Fitting a minibinder to a bacterial OmpA-like domain

A phenylalanine sits in a loop of our target, a bacterial OmpA-like domain-containing protein, at a site that mixes methionines with charged side chains. An 88-residue minibinder lies across it on helices 1 and 4. Every structure and every effect on binding here is computed, and none is measured.

Target: MKKILRGMVLGVLAIFSMAFKPVHFSSDSFVLEENQTEILNENIVWLKDNPGSVIILEGHCDEWGKDSYNMELGDRRAREIKAYLIEKGINPERIIMVVSFGEKMPLDQRHNTQAWAVNRRVEFVLR

Starting binder: MKLSKREKRLFIEYLRVALERIAERVGLDIEALMDSFDELAESYEEDPDAEANEVKLKITPAITDPQARSILEYNIEQLREEFADDDD

In silico complex, binder last:
């Protein structure tokens, strides 16, 4: 039983990282930090290598703060990423939508500092 | 505010993508939701007097899950505002 559960967890993590890596943010911030631009630039290389592809950008927050505030923060995070992609030469039409989920779709459902850091993210969804 | 026929079509296409994505994330029955949306979209596209806010007002109550409704309401309004801003 323990081996089966471990295998399921590893399988989920592998699926999550196949095409795009999420971009993470500090608490209460939509500022793209230097250590995250490397990840974002890797995603940009993929997009340039696959010019027919289109994406959705999904903004997410940790659980702290009002729901309405976190909906706006998630939206702002995703729009900051969109602006960066466009500045780097990605045609705006390749980003077909920005969607905010606020704090409502946590990637890690635990209530601790590590989970919150994982949840503060923008995801790239291939369409 | 009223959208041109072309703008209505584009708004509906973007809204469809948003609804599908939200339904997938939240775990809603995507088939039933999209059937309801298709009926609303057809009515909106055919009525020259229909406004984008009416689409929001009609589809939001059809989603009974409070979490999904909250997510959808915010993102529909952001999409509607993007079309309004293009009127400048």
């Amino acid at each position: 039983m323990k081996k089966i559960l471990r295998g399921m967890v590893l399988g989920v993590l592998a699926i999550f990282s196949m095409a795009f890596k999420p971009v993470h943010f500090s608490s209460d911030s939509f500022v793209l930090e230097e250590n995250q631009t490397e990840i974002l630039n890797e995603n940009i290389v993929w997009l340039k290598d696959n010019p027919g592809s289109v994406i959705i950008l999904e903004g997410h927050c940790d659980e702290w703060g009002k729901d309405s505030y976190n909906m706006e923060l998630g939206d702002r995070r995703a729009r900051e990423i969109k602006a960066y992609l466009i500045e780097k030469g990605i045609n705006p039409e390749r980003i077909i939508m920005v969607v905010s989920f606020g704090e409502k779709m946590p990637l890690d459902q635990r209530h601790n500092t590590q989970a919150w850091a994982v949840n503060r993210r923008v995801e790239f969804v291939l369409r | 505010m009223k959208l041109s026929k072309r703008e209505k079509r584009l708004f509906i296409e973007y809204l469809r993508v948003a609804l599908e994505r939200i339904a997938e994330r939240v775990g809603l029955d995507i088939e039933a939701l999209m059937d309801s949306f298709d009926e609303l979209a057809e009515s909106y596209e055919e009525d020259p007097d229909a406004e984008a806010n009416e689409v929001k007002l009609k589809i939001t109550p059809a989603i009974t899950d409070p979490q999904a409704r909250s997510i959808l309401e915010y993102n529909i309004e952001q999409l509607r505002e993007e079309f309004a801003d293009d009127d400048d």

Each step makes swaps in the best binder so far, the parent sequence, and is judged against it.

Problem: What do L57E in helix 3 and Y74F in helix 4 do?

Solution: Predicted affinity increases, and both swaps stay. Binder position 57 has no steady contact either way. Phe74 rests on the target's Met71, Glu72, Asp75 and Ser100 just as tyrosine did, so the hydroxyl seems dispensable. The contacts do not explain the gain.

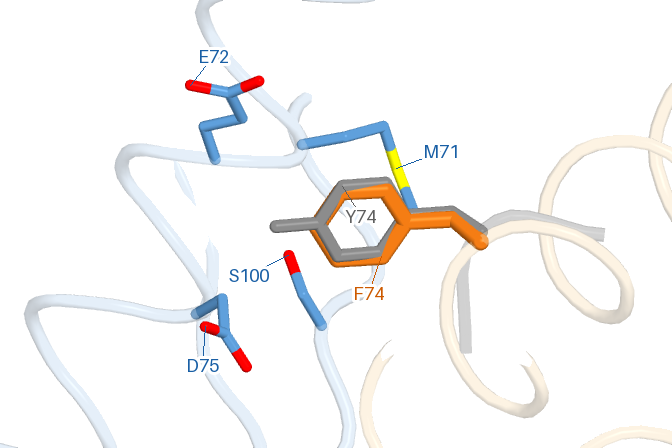
Y74F beside target Met71, Glu72, Asp75 and Ser100, with the old side chain gray, the new one orange and target residues blue. Only one of the repeated predictions is pictured each time, with dashes for its possible hydrogen bonds; some don't hold up in repeat predictions, and the text doesn't count them.

Problem: How about I22V and V26F in helix 1?

Solution: Predicted affinity is higher, and this becomes the parent sequence. The smaller Val22 gives up target Val99 but keeps Phe101, while Phe26 takes over the contact with target Met105. A ring may suit that flexible, greasy side chain, though neither swap is tested alone.

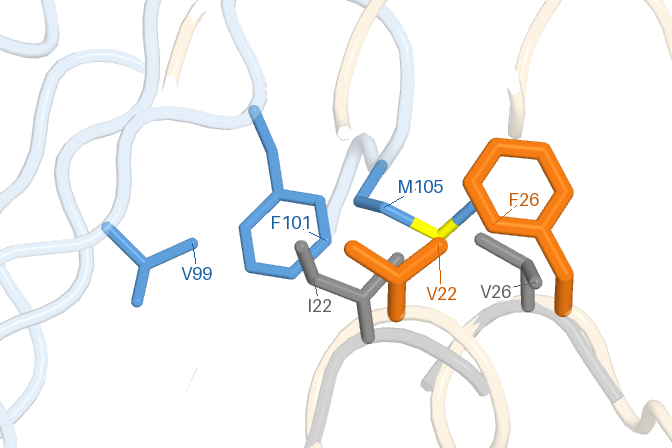
I22V and V26F with target Val99, Phe101 and Met105.

Problem: What follows from Y14F in helix 1 and N75I in helix 4?

Solution: Predicted affinity decreases sharply, and no reliable complex emerges. In the parent sequence, Tyr14 touches target Ile96, while Asn75 lies against Val99 and hydrogen-bonds to the Ser100 backbone. Isoleucine's side chain cannot make that bond, a plausible cause.

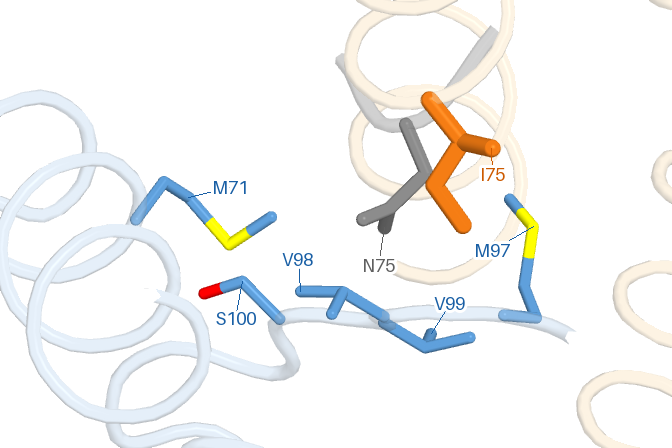
N75I overlaid on the earlier pose, near target Val99 and Ser100.

Problem: Suppose we combine R25D in helix 1 with Q67Y and N75W in helix 4?

Solution: Predicted affinity is far lower, with no trustworthy pose. Binder Arg25 had formed salt bridges with target Glu58 and Glu123, which aspartate would probably repel. Bulky rings also replace Gln67, beside target Lys104, and the backbone-bonding Asn75, so the blame cannot be assigned.

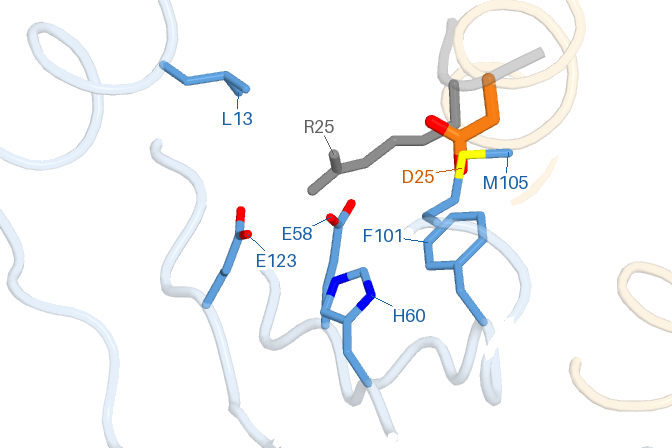
R25D overlaid on the earlier pose, near target Glu58, His60 and Glu123.

Problem: What happens with V22I in helix 1, plus Q67D and F74M in helix 4?

Solution: Predicted affinity decreases greatly. Ile22 still touches target Phe101, and Asp67 adds a salt bridge to Lys104. Met74, however, reaches only target Ser68 and Met71, leaving Glu72, Asp75 and Ser100. Losing the broad face of the ring is the likeliest cost.

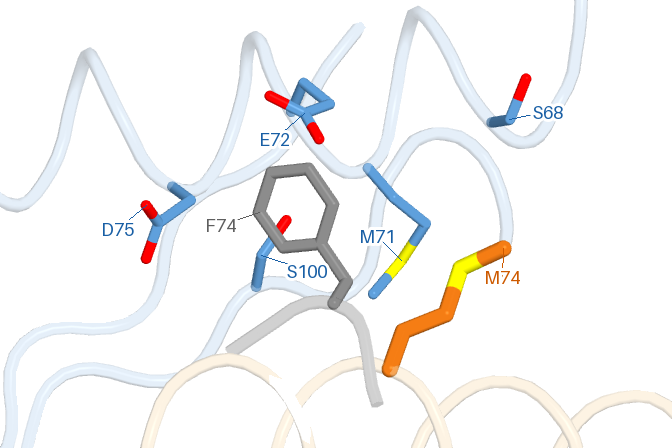
F74M with target Ser68, Met71, Glu72, Asp75 and Ser100.

Problem: And E13D in helix 1 with E82L in helix 4?

Solution: Predicted affinity is much lower. Binder position 13 loses a glancing touch on target Ile96, and Val17 leaves that residue too. Leu82 cannot keep glutamate's salt bridge to target Arg79. This step cannot tell us which change matters.

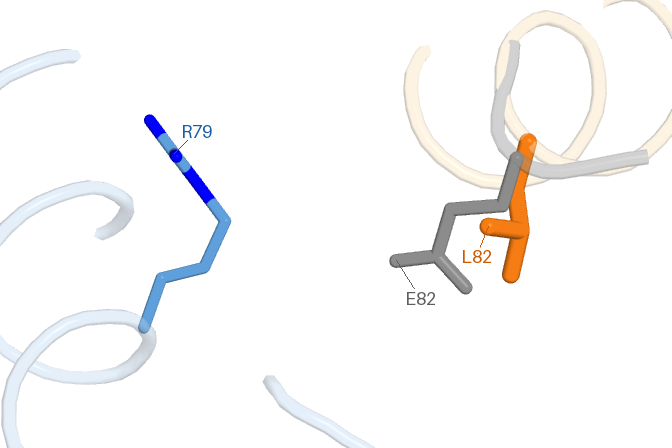
E82L and target Arg79.

Problem: How does helix 4 respond to Q67D, S70G and I71V?

Solution: Predicted affinity increases, and all three are carried forward. Asp67 pairs its negative charge with target Lys104, Val71 keeps isoleucine's contacts with Met71, Phe101 and Lys104, and position 70 stays off the target. Binder Tyr14 and Ala18 settle against Met97. The salt bridge may help, which suggests that Q67D was not the trouble alongside F74M.

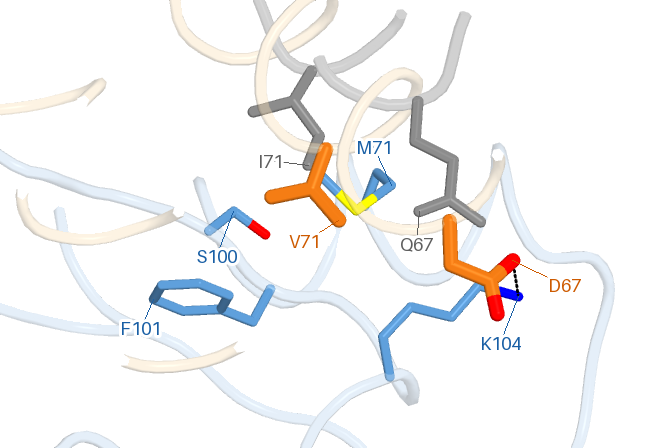
I71V and Q67D with target Met71, Ser100, Phe101 and Lys104.

Problem: What of R25E and F26M in helix 1, E31L in helix 2 and N75H in helix 4?

Solution: There is a large decrease in predicted affinity. Glu25 puts a negative charge beside target Glu58, where arginine made a salt bridge, and repulsion is the natural suspect. Met26 also loses target Lys104, and Leu31 loses a salt bridge to Lys3. His75 preserves the bond to the Ser100 backbone.

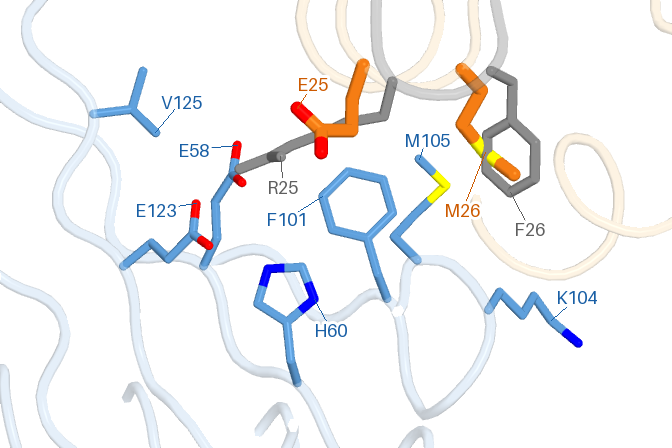
R25E and F26M with target Glu58, Phe101, Lys104, Met105 and Glu123.

Problem: What comes of A18W in helix 1 and L79M in helix 4?

Solution: Predicted affinity ends up far lower. Both binder positions had touched target Met97; Trp18 still does, but Met79 does not. Tryptophan may be too bulky for alanine's place, or the leucine may be missed.

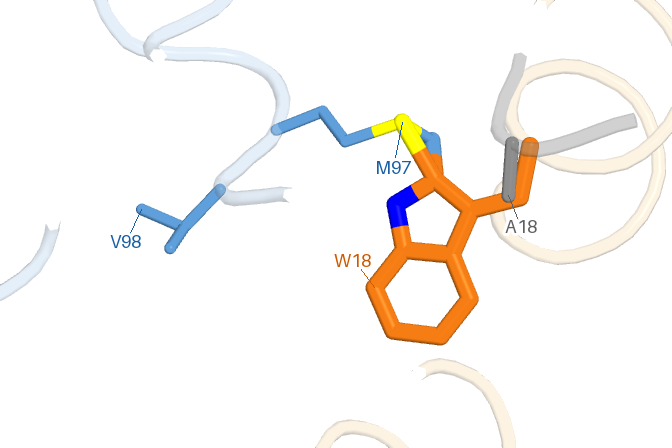
A18W with target Met97 and Val98.

Problem: Now take R21V, R25Y and F26Y in helix 1, with D38Q in helix 2. Which way does it go?

Solution: Predicted affinity decreases steeply. Val21 trades target Ile56, Val125 and a salt bridge to Glu58 for Val99 and Phe101. Tyr25 hydrogen-bonds to Glu58 but brings no charge, Tyr26 keeps only Met105, and position 38 remains out of contact. The acidic patch probably misses its arginines.

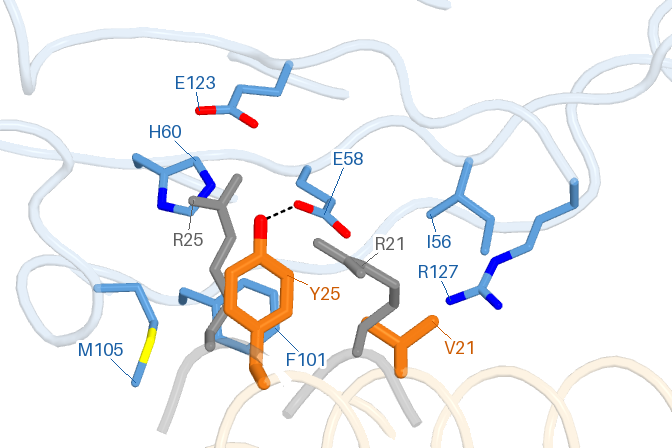
R25Y and R21V with target Ile56, Glu58, Phe101, Met105 and Glu123.

Problem: What if helix 1 receives E20N, R25F and F26Y?

Solution: Predicted affinity is again much lower. The binder shifts, and Phe25 lies on target Met105, Pro106 and Gln109, away from the glutamates. Tyr26 hydrogen-bonds to the Lys104 backbone, Asn20 has no steady partner, and binder Val17 and Ala18 leave Met97. Arg25 may be what holds helix 1 in place.

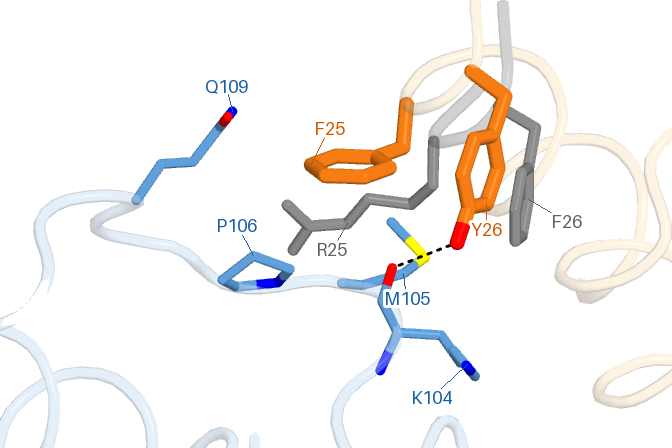
R25F and F26Y near target Lys104, Met105, Pro106 and Gln109, with the old binder overlaid on the new pose.

Problem: Where do F26Y in helix 1, E31Q in helix 2 and D67S in helix 4 leave us?

Solution: Predicted affinity is lower. Ser67 merely grazes target Lys104, without a salt bridge, and binder Tyr26 and Val71 lose that lysine as well. Gln31 gives up the pairing with target Lys3. A looser hold on Lys104 is a reasonable reading.

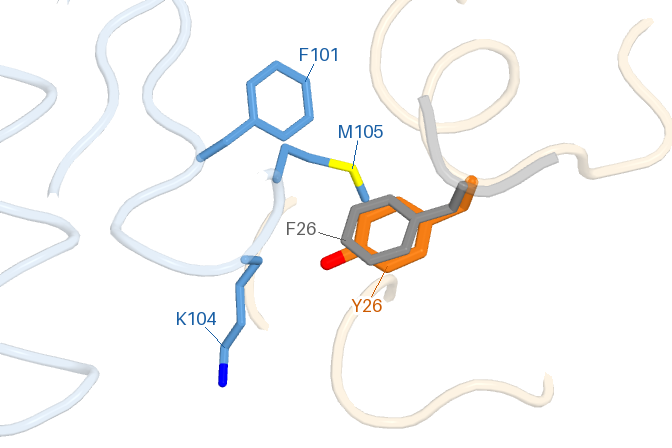
F26Y with target Phe101, Lys104 and Met105.

Problem: What about L33I and D35A in helix 2, with D67A in helix 4?

Solution: Predicted affinity decreases. Binder positions 33 and 35 have no steady target contact before or after. Ala67 still touches target Lys104 but cannot pair with its charge, which again suggests that the aspartate is useful.

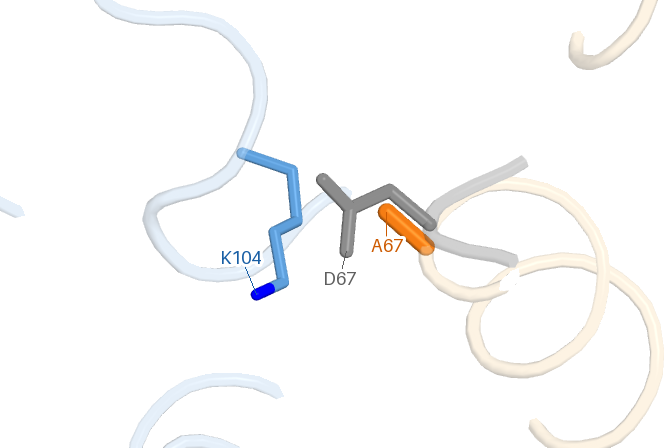
D67A and target Lys104.

Problem: How do D38P in helix 2 and F74I in helix 4 fare?

Solution: Predicted affinity decreases by a wide margin. Ile74 holds only target Met71, losing Glu72, Asp75 and Ser100 as methionine did, so greasiness alone seems insufficient. Pro38 is off the interface, but proline could also disturb its helix.

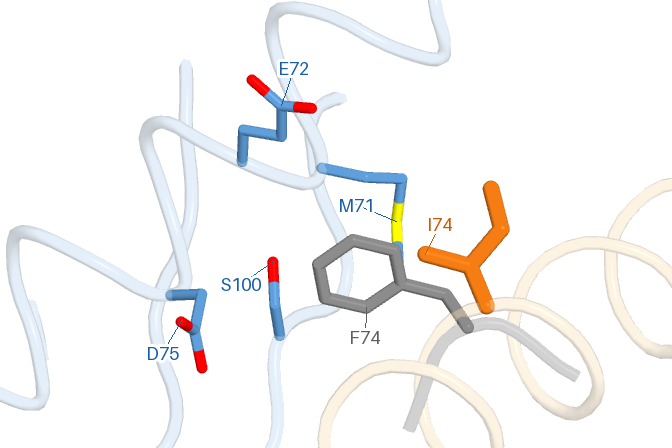
F74I with target Met71, Glu72, Asp75 and Ser100.

Problem: What results from R6E in helix 1, I59V in helix 3, and R80I and E82A in helix 4?

Solution: Predicted affinity is higher, giving a new parent sequence. Binder positions 6, 59 and 80 have no steady target contact, and Ala82 drops the salt bridge to target Arg79, so the contacts offer no explanation. That bridge appears expendable, and its loss alone is unlikely to explain the E13D and E82L result.

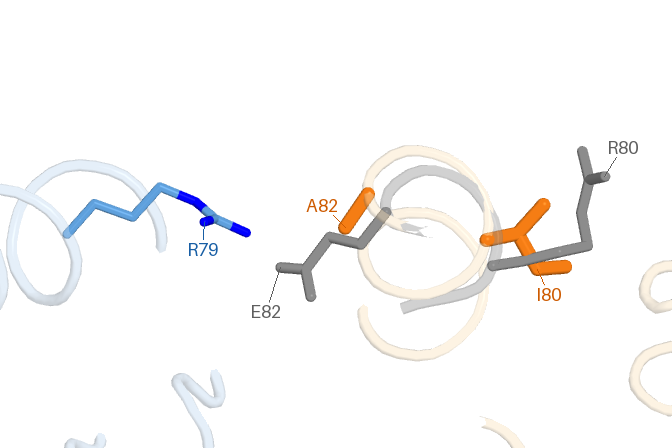
E82A and R80I, with target Arg79.

Problem: What is the effect of E20I in helix 1 and F74H in helix 4?

Solution: Predicted affinity is lower. Ile20 forfeits the salt bridge that Glu20 now makes with target Arg127. His74 keeps Met71, Glu72 and Asp75, even hydrogen-bonding to Asp75, but loses Ser100. Its smaller, polar ring may cover this surface less well, though either swap could be responsible.

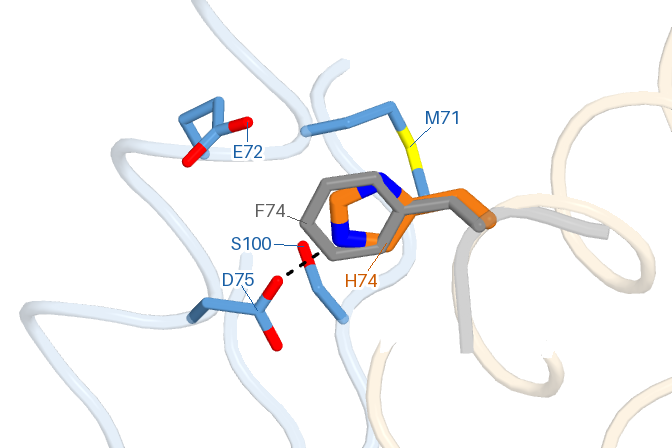
F74H with target Met71, Glu72, Asp75 and Ser100.

Problem: What do we get from E20F in helix 1, with V71A, N75V and Q78E in helix 4?

Solution: Predicted affinity decreases drastically, and the binder finds no dependable pose. Phe20 cannot salt-bridge to target Arg127, Ala71 offers less surface to Phe101, and Val75 has no side-chain bond to give the Ser100 backbone. Glu78 places a charge where glutamine brushed target Asp75 and Arg79. Any of these could contribute.

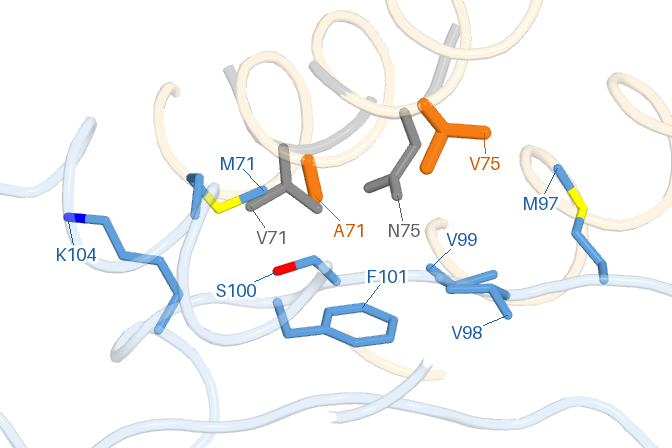
N75V and V71A overlaid on the earlier pose, near target Met71, Val99, Ser100 and Phe101.

The best design overall carries R6E, I22V, V26F, L57E, I59V, Q67D, S70G, I71V, Y74F, R80I and E82A. Its modelled interface is confident, and its predicted affinity is far higher than at the start.

Final binder: MKLSKEEKRLFIEYLRVALERVAERFGLDIEALMDSFDELAESYEEDPDAEANEVKEKVTPAITDPDARGVLEFNIEQLIEAFADDDD

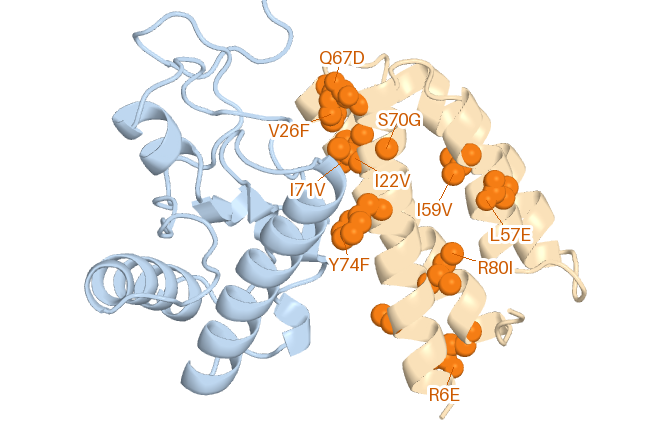
The final complex, target pale blue and binder pale orange, with side chains that differ from the start as orange spheres.

What does this target want? Since swaps always came in groups, each preference is an inference. On binder helix 1, the predictions favor arginines at 21 and 25 facing the acidic patch of target Glu58 and Glu123, and phenylalanine at 26 against Phe101, Lys104 and Met105. Compact Val17 and Ala18 cover target Met97, and Glu20 pairs with Arg127 at the edge.

On helix 4, they favor aspartate at 67 for target Lys104, valine at 71 against Met71 and Phe101, and phenylalanine at 74 spanning Met71, Glu72, Asp75 and Ser100. Position 75 seems to need a hydrogen-bonding side chain such as asparagine for the Ser100 backbone. The predictions argue against acidic or aromatic residues at 25, an uncharged residue at 67, aliphatic side chains at 74, and hydrophobic ones at 75.